# A helical minibinder against SlyD, swap by swap

The target is SlyD, an FKBP-type peptidyl-prolyl cis-trans isomerase from Gammaproteobacteria.

Target sequence: MKITKDSVVEFDYSLKDGEGKVLENSDGGEATVYLHGHGGMLPALEQELEGKEVGDHIAVDLKQPYGPNHPDSVQRVPLKHLRAKKRPEPGTIVVVQGKEGPRQVTVVKVGKFSVDVDTNHPFAGLDLTFDITIKTVREATREELSHGHSHGADGTHSH

Starting binder: SRRRIEREMRRVRHQIKGLLFLMGQPVINLLEWIAGADEEELQAMFEAMLHEARPTATDANLEELARLAERQLELFRRLQ

Folding the sequences together gives this model.
Amino acid sequence: MKITKDSVVEFDYSLKDGEGKVLENSDGGEATVYLHGHGGMLPALEQELEGKEVGDHIAVDLKQPYGPNHPDSVQRVPLKHLRAKKRPEPGTIVVVQGKEGPRQVTVVKVGKFSVDVDTNHPFAGLDLTFDITIKTVREATREELSHGHSHGADGTHSH
Amino acid sequence: SRRRIEREMRRVRHQIKGLLFLMGQPVINLLEWIAGADEEELQAMFEAMLHEARPTATDANLEELARLAERQLELFRRLQ
């Protein structure tokens, strides 16, 4: 069965940088499932999935899919504005309470009373390769189409 | 049983991870971050995820992320 609009697709993925280092992947746990043809994925990736079959492997090279890195996005915030239990470590993600709501930031440097945080997306400035392997393909159920998302690989409610 | 709840929590964490990938918002070390959090930290994480996704995500993806987040918190509370 080929992937077309209203297919439910189960796949494994990994994200690699320009040197081939894996930055993130599906971890060999349950594969990722999505409803095809409804904007549920990055458009460039969704386009590459069209017409693919079970067992196909897709490698998509995208230039800075998460945008450029903006050096002026590093900000100094008081430690008391972090929603963290323990002193943060450089390179980790923490939640900062901002005026417009909580947001995730990457810790750059930890000072005595403040922390430098980077508000860029973690992969900003990177060219990435998206490796996707198609595991299963089926037609969506009427329920899935009415809800606009998949209910797991076999079409049942997954909770 | 505690074991069944913990298995379901792992399932839900992987579902959240996959959804964030689909939405273009992957989070480094997400599974460890969620697994190591207490209830208040989980609430803060999910509030941040939803807030950051709102401007660009489809309504269907936002609804699913909210549902999975609520499910993870529900399961966490059952283990307490």

All structures and outcomes here are computed rather than measured, with each effect judged by comparing predicted interfaces.

The 80-residue binder has four helices. Helix 1 sets F21 and L22 against a hydrophobic patch that includes target F11, Y13, Y34 and M41, while its R11 and K17 pair with target E30 and E24. The following loop rests on target H121, P122 and F123. Helices 2 and 3 cover the strands carrying target I93, V95 and Q104, and helix 4 reaches SlyD's C-terminal region.

## 1. K17→E and E64→A

Bearing K17→E and E64→A, the binder is predicted to bind less strongly than the start. K17 forms a salt bridge with target E24 and a hydrogen bond to the backbone of target N25. Glutamate trades both for a backbone hydrogen bond to target Y13 and brings like charges together. E64 only grazes target H149, so I suspect the lost lysine.

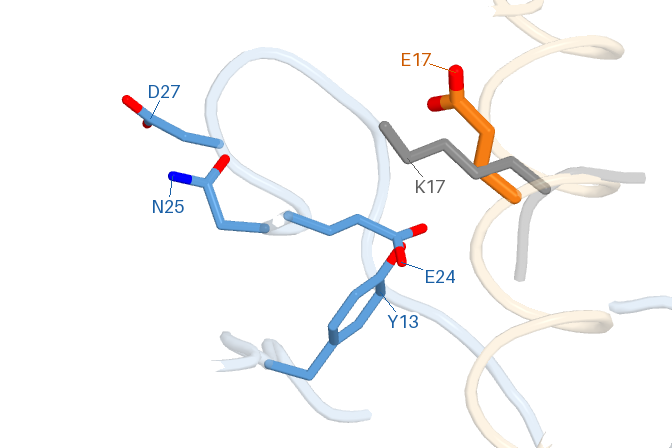
K17→E near target Y13, E24 and N25, with the old side chain gray, the new one orange and target residues blue. The close-ups each come from a single predicted structure, whose polar contacts are dashed; the text counts only contacts that most of the models share.

## 2. K17→I and R71→E

For binding, K17→I with R71→E is predicted to be detrimental, so the start remains the running best. Isoleucine just brushes target Y13, and binder position 71 has no lasting contact either way. Losing the lysine's polar bonds seems costly even without charge repulsion.

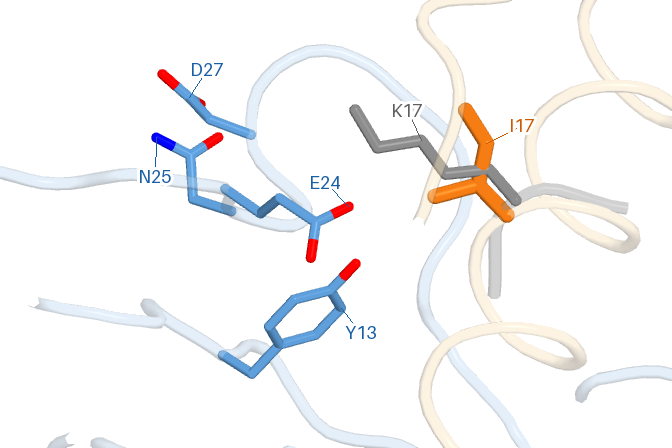
K17→I beside target Y13, E24 and N25.

## 3. I28→K and M45→L

In silico, I28→K with M45→L should raise affinity, and both are carried forward. The loop lysine lies against target P122 and F123 as isoleucine did, presumably using its aliphatic stem. On helix 3, leucine settles onto target V95 and Q104, where methionine hardly reached the valine. That fuller packing is a plausible cause, though neither swap is tested alone.

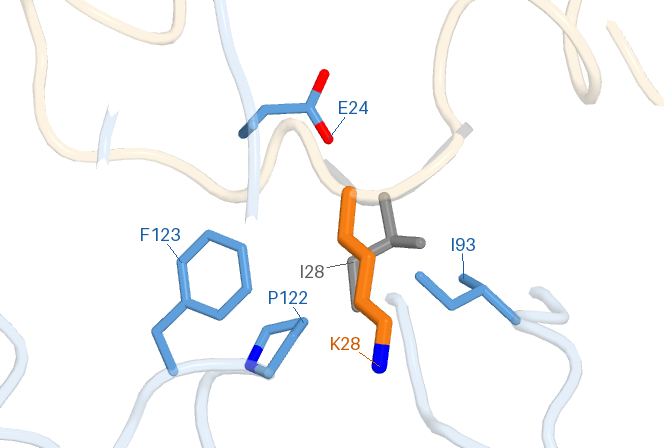
I28→K with target I93, P122 and F123.

## 4. W33→R and A44→L

With W33→R and A44→L, the binder is expected to bind more strongly, and it becomes the running best. On helix 2, arginine keeps tryptophan's contact with target I93 but hydrogen-bonds to target Q104 instead of the I93 backbone. On helix 3, leucine offers target R83 and V95 more nonpolar surface than alanine. Binder D38 also gains a salt bridge to target K85, while binder E47 loses one to target R83. Either swap could be responsible.

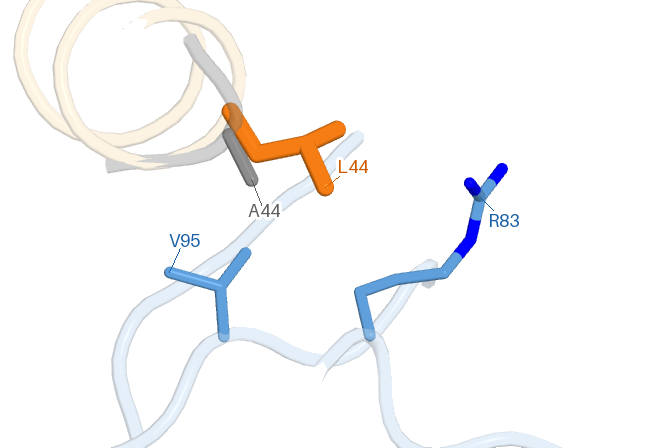
A44→L with target R83 and V95.

## 5. H14→T and E52→Y

For modelled binding, H14→T with E52→Y is detrimental, and both are dropped. E52, on helix 3, hydrogen-bonds to the backbone and side chain of target Q104; tyrosine merely leans on that residue. Binder position 14 shifts from target G29 to E30, and binder K17 loses its salt bridge. The missing polar bonds probably account for the decline.

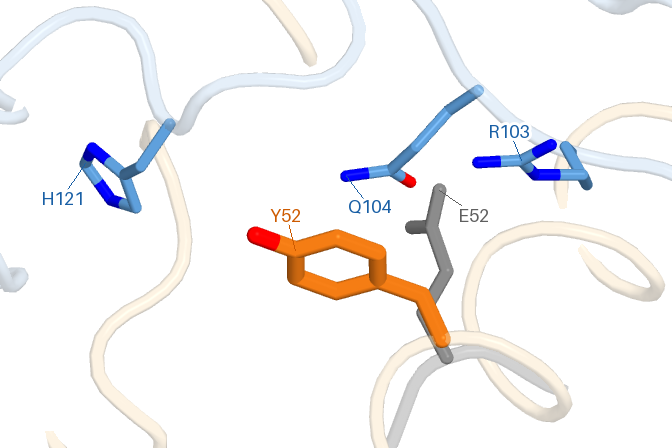
E52→Y near target R103, Q104 and H121.

## 6. D38→M and E47→R

In silico, D38→M with E47→R should lower affinity relative to the running best. Methionine in the binder's loop still touches target K85 but cannot pair with its charge, a likely cost. Binder position 47 only skims target P102 either way. Farther off, binder K17 again loses its salt bridge.

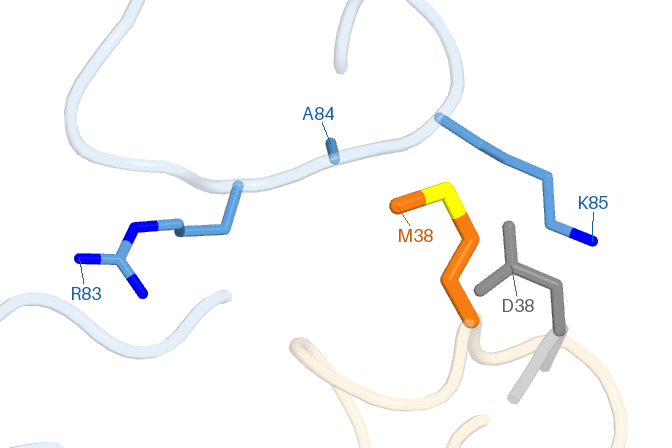
D38→M beside target R83, A84 and K85.

## 7. H14→Y and Q15→N

Bearing H14→Y and Q15→N on helix 1, the binder has about the same predicted affinity, so neither is kept. Tyrosine extends the histidine's contact with target G29 to E30, while the shorter asparagine loses glutamine's hydrogen bond to that glutamate. The effects may cancel, or both may be small.

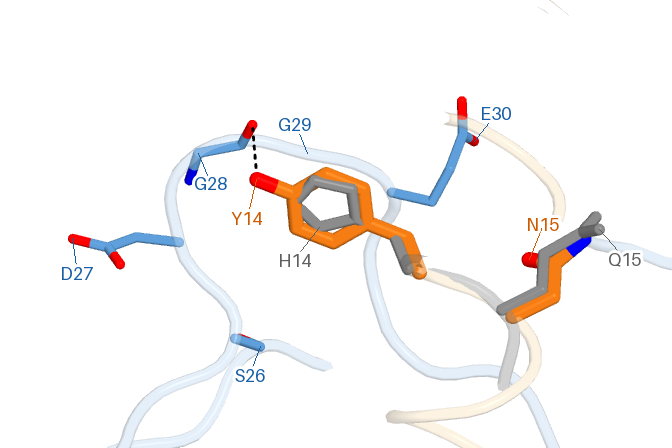
H14→Y and Q15→N along the target loop from S26 to E30.

## 8. L22→W and R33→V

For binding, L22→W with R33→V is predicted to be strongly detrimental. Tryptophan meets the same target residues as leucine (F11, T32, Y34 and M41), but the backbone hydrogen bond to target L42 disappears, perhaps because the rigid ring displaces the main chain. Valine loses arginine's bond to target Q104 and scarcely reaches target I93. I cannot divide the blame.

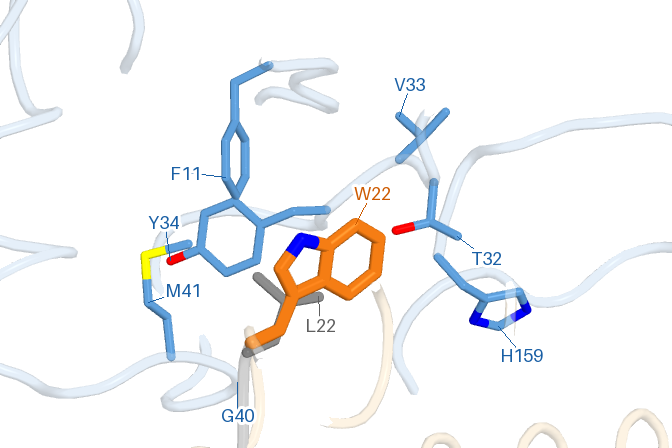
L22→W among target F11, T32, Y34 and M41.

## 9. E40→D and E41→D

In silico, E40→D with E41→D should leave affinity about where it is, and the running best stands. On helix 3, D40 preserves the salt bridge to target K85, suggesting that either acid can reach it. Binder position 41 exchanges a glancing contact with target K85 for one with R83.

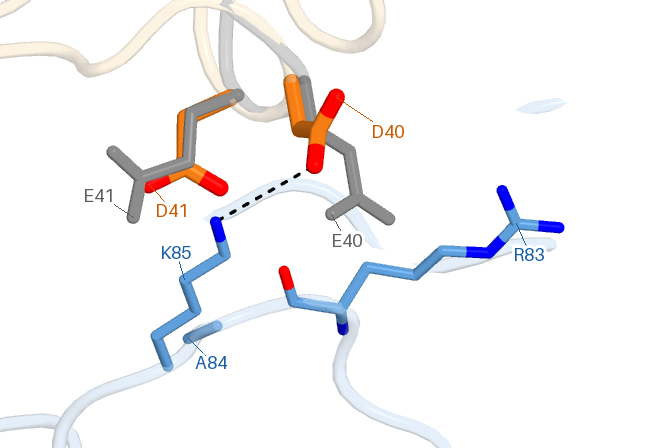
E40→D and E41→D near target R83 and K85.

## 10. L22→R and G36→A

Carrying L22→R and G36→A, the binder is expected to bind about as strongly, and neither swap is adopted. Arginine gives up target F11 but keeps leucine's other contacts, including the bond to target L42, and adds hydrogen bonds to the backbones of target V33 and G40. These may offset the lost packing. Binder position 36 stays off the interface.

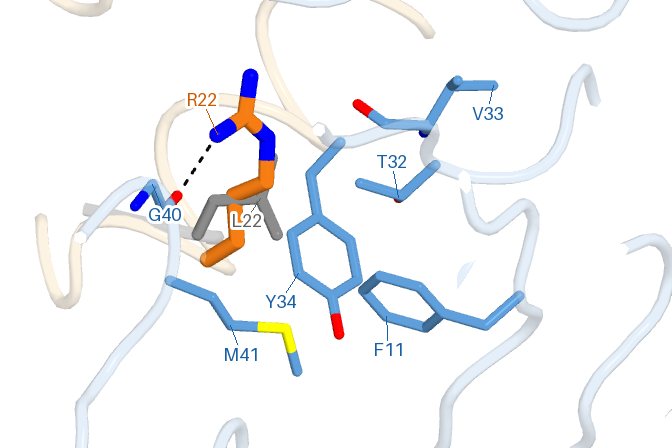
L22→R with target F11, V33, Y34, G40 and M41.

## 11. K17→A and P26→A

For computed binding, K17→A with P26→A is highly detrimental. A17 cannot make lysine's bonds to target E24 and N25. In the loop, A26 trades proline's packing against target H121 and P122 for contact with F123 and backbone hydrogen bonds to target Y66 and H121. Those apparently fail to compensate, and removing proline may also loosen the loop.

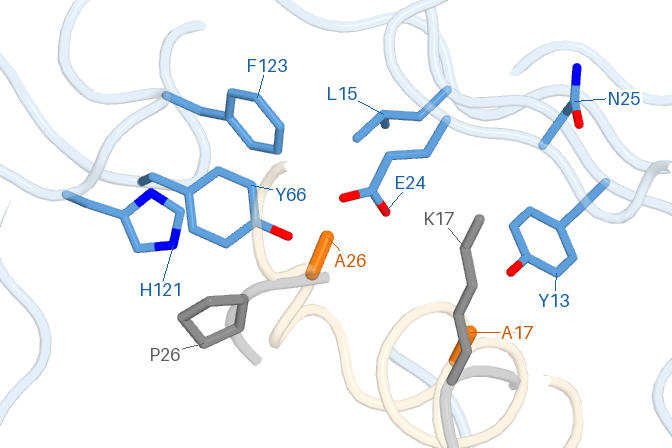
P26→A and K17→A with target E24, N25, Y66, H121 and F123.

## 12. Q15→R and L22→R

In silico, Q15→R with L22→R should weaken binding. R15 loses glutamine's hydrogen bond to target E30, while R22 retains most of leucine's contacts. Similar changes were tolerated in steps 7 and 10, so these contacts explain little. The cost may be indirect: binder K17 loses its salt bridge, and binder P26 comes off target H121 and P122.

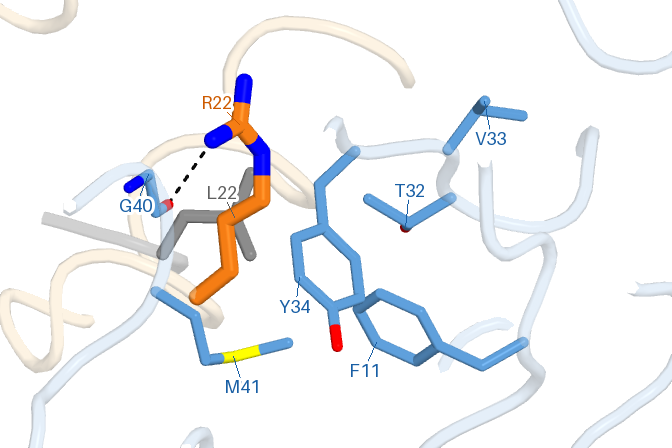
L22→R among target F11, Y34, G40 and M41.

## 13. K17→L and R33→Y

Bearing K17→L and R33→Y, the binder is predicted to bind far less strongly than the running best. Leucine lies against target E24 and tyrosine against target I93, but the polar bonds to target E24, N25 and Q104 are gone. Packing alone appears a poor substitute.

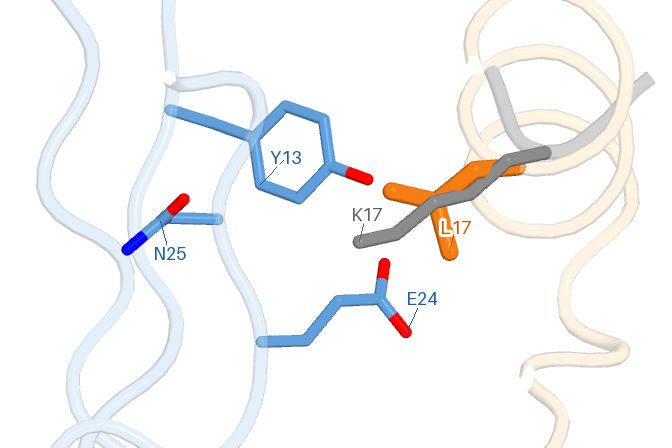
K17→L beside target Y13, E24 and N25.

## 14. A60→T and R67→E

For binding, A60→T with R67→E is predicted to be roughly neutral, and neither is retained. Binder position 60 moves from target G148 to H149, and glutamate abandons arginine's hydrogen bond and packing with target H157. These helix 4 contacts seem to contribute little.

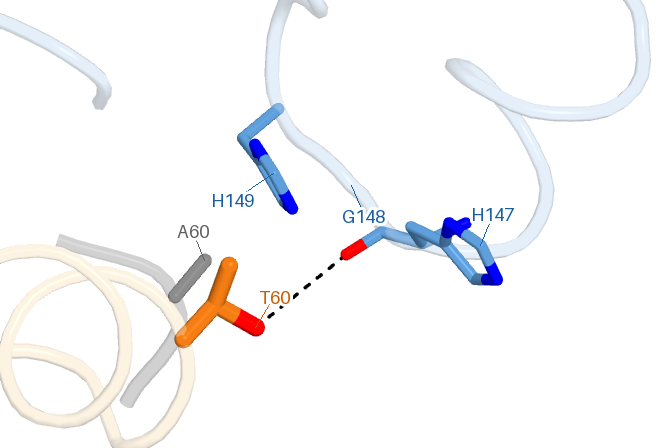
A60→T near target H147, G148 and H149.

## 15. G24→N and R67→K

In silico, G24→N with R67→K should not appreciably alter affinity, leaving the running best in place. The loop asparagine rests on target L42, which glycine only grazed, but binder L22 loses its backbone bond there, possibly an even trade. Lysine lets go of target H157, again without evident cost.

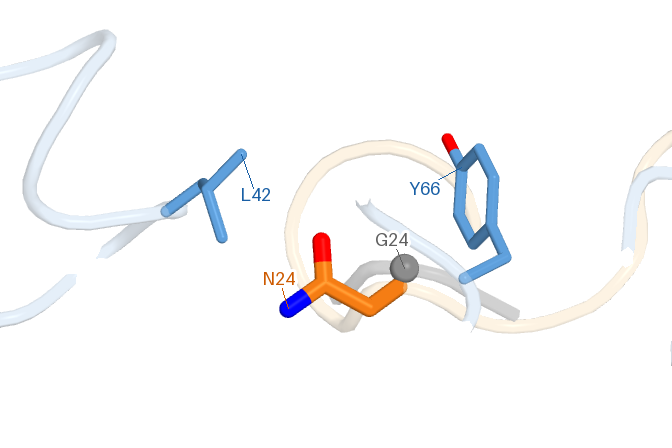
G24→N with target L42 and Y66.

## 16. L22→A and P26→A

With L22→A and P26→A, the binder is expected to bind less strongly. A22 holds on to target M41 and L42 but no longer reaches F11, T32 or Y34. A26 again replaces proline's packing with backbone hydrogen bonds. Reduced nonpolar contact at one or both sites is the likely cause.

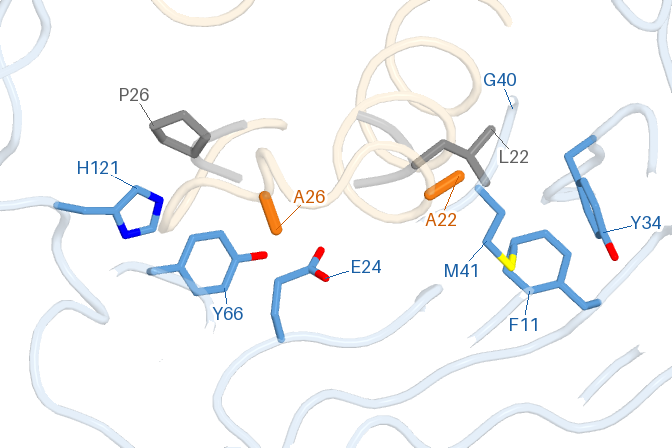
L22→A and P26→A with target F11, Y34, M41, Y66 and H121.

## The overall best and what SlyD wants

The best design is that of step 4, carrying I28→K, W33→R, A44→L and M45→L. Its predicted binding is far better than the start's, and its interface is modelled with confidence.

Final binder: SRRRIEREMRRVRHQIKGLLFLMGQPVKNLLERIAGADEEELQLLFEAMLHEARPTATDANLEELARLAERQLELFRRLQ

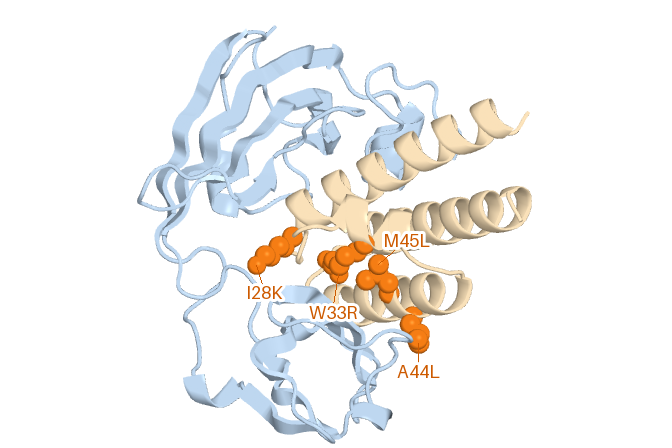
The final complex, with the target pale blue, the binder pale orange and side chains that differ from the start as orange spheres.

The predictions most consistently favor lysine at binder position 17, paired with target E24. Every variant that loses this salt bridge fares worse, though each carries two swaps. The hydrophobic patch around target F11 takes the binder's aromatic F21, which is never varied, and L22, where a flexible arginine can be tolerated. In the binder's loop, the favored design has P26 and K28 against target H121 to F123.

On the strands around target V95 and Q104, the predictions favor a combination of binder leucines at 44 and 45 with hydrogen bonds from R33 and E52. Nearby, target K85 suits acids at binder positions 38 and 40. Binder positions 60 and 67 look permissive.

The swaps to avoid, judging from these pairs, are those that put alanine or tryptophan at binder position 22, remove its loop proline, or trade the polar bonds of its K17, R33, D38 or E52 for packing alone.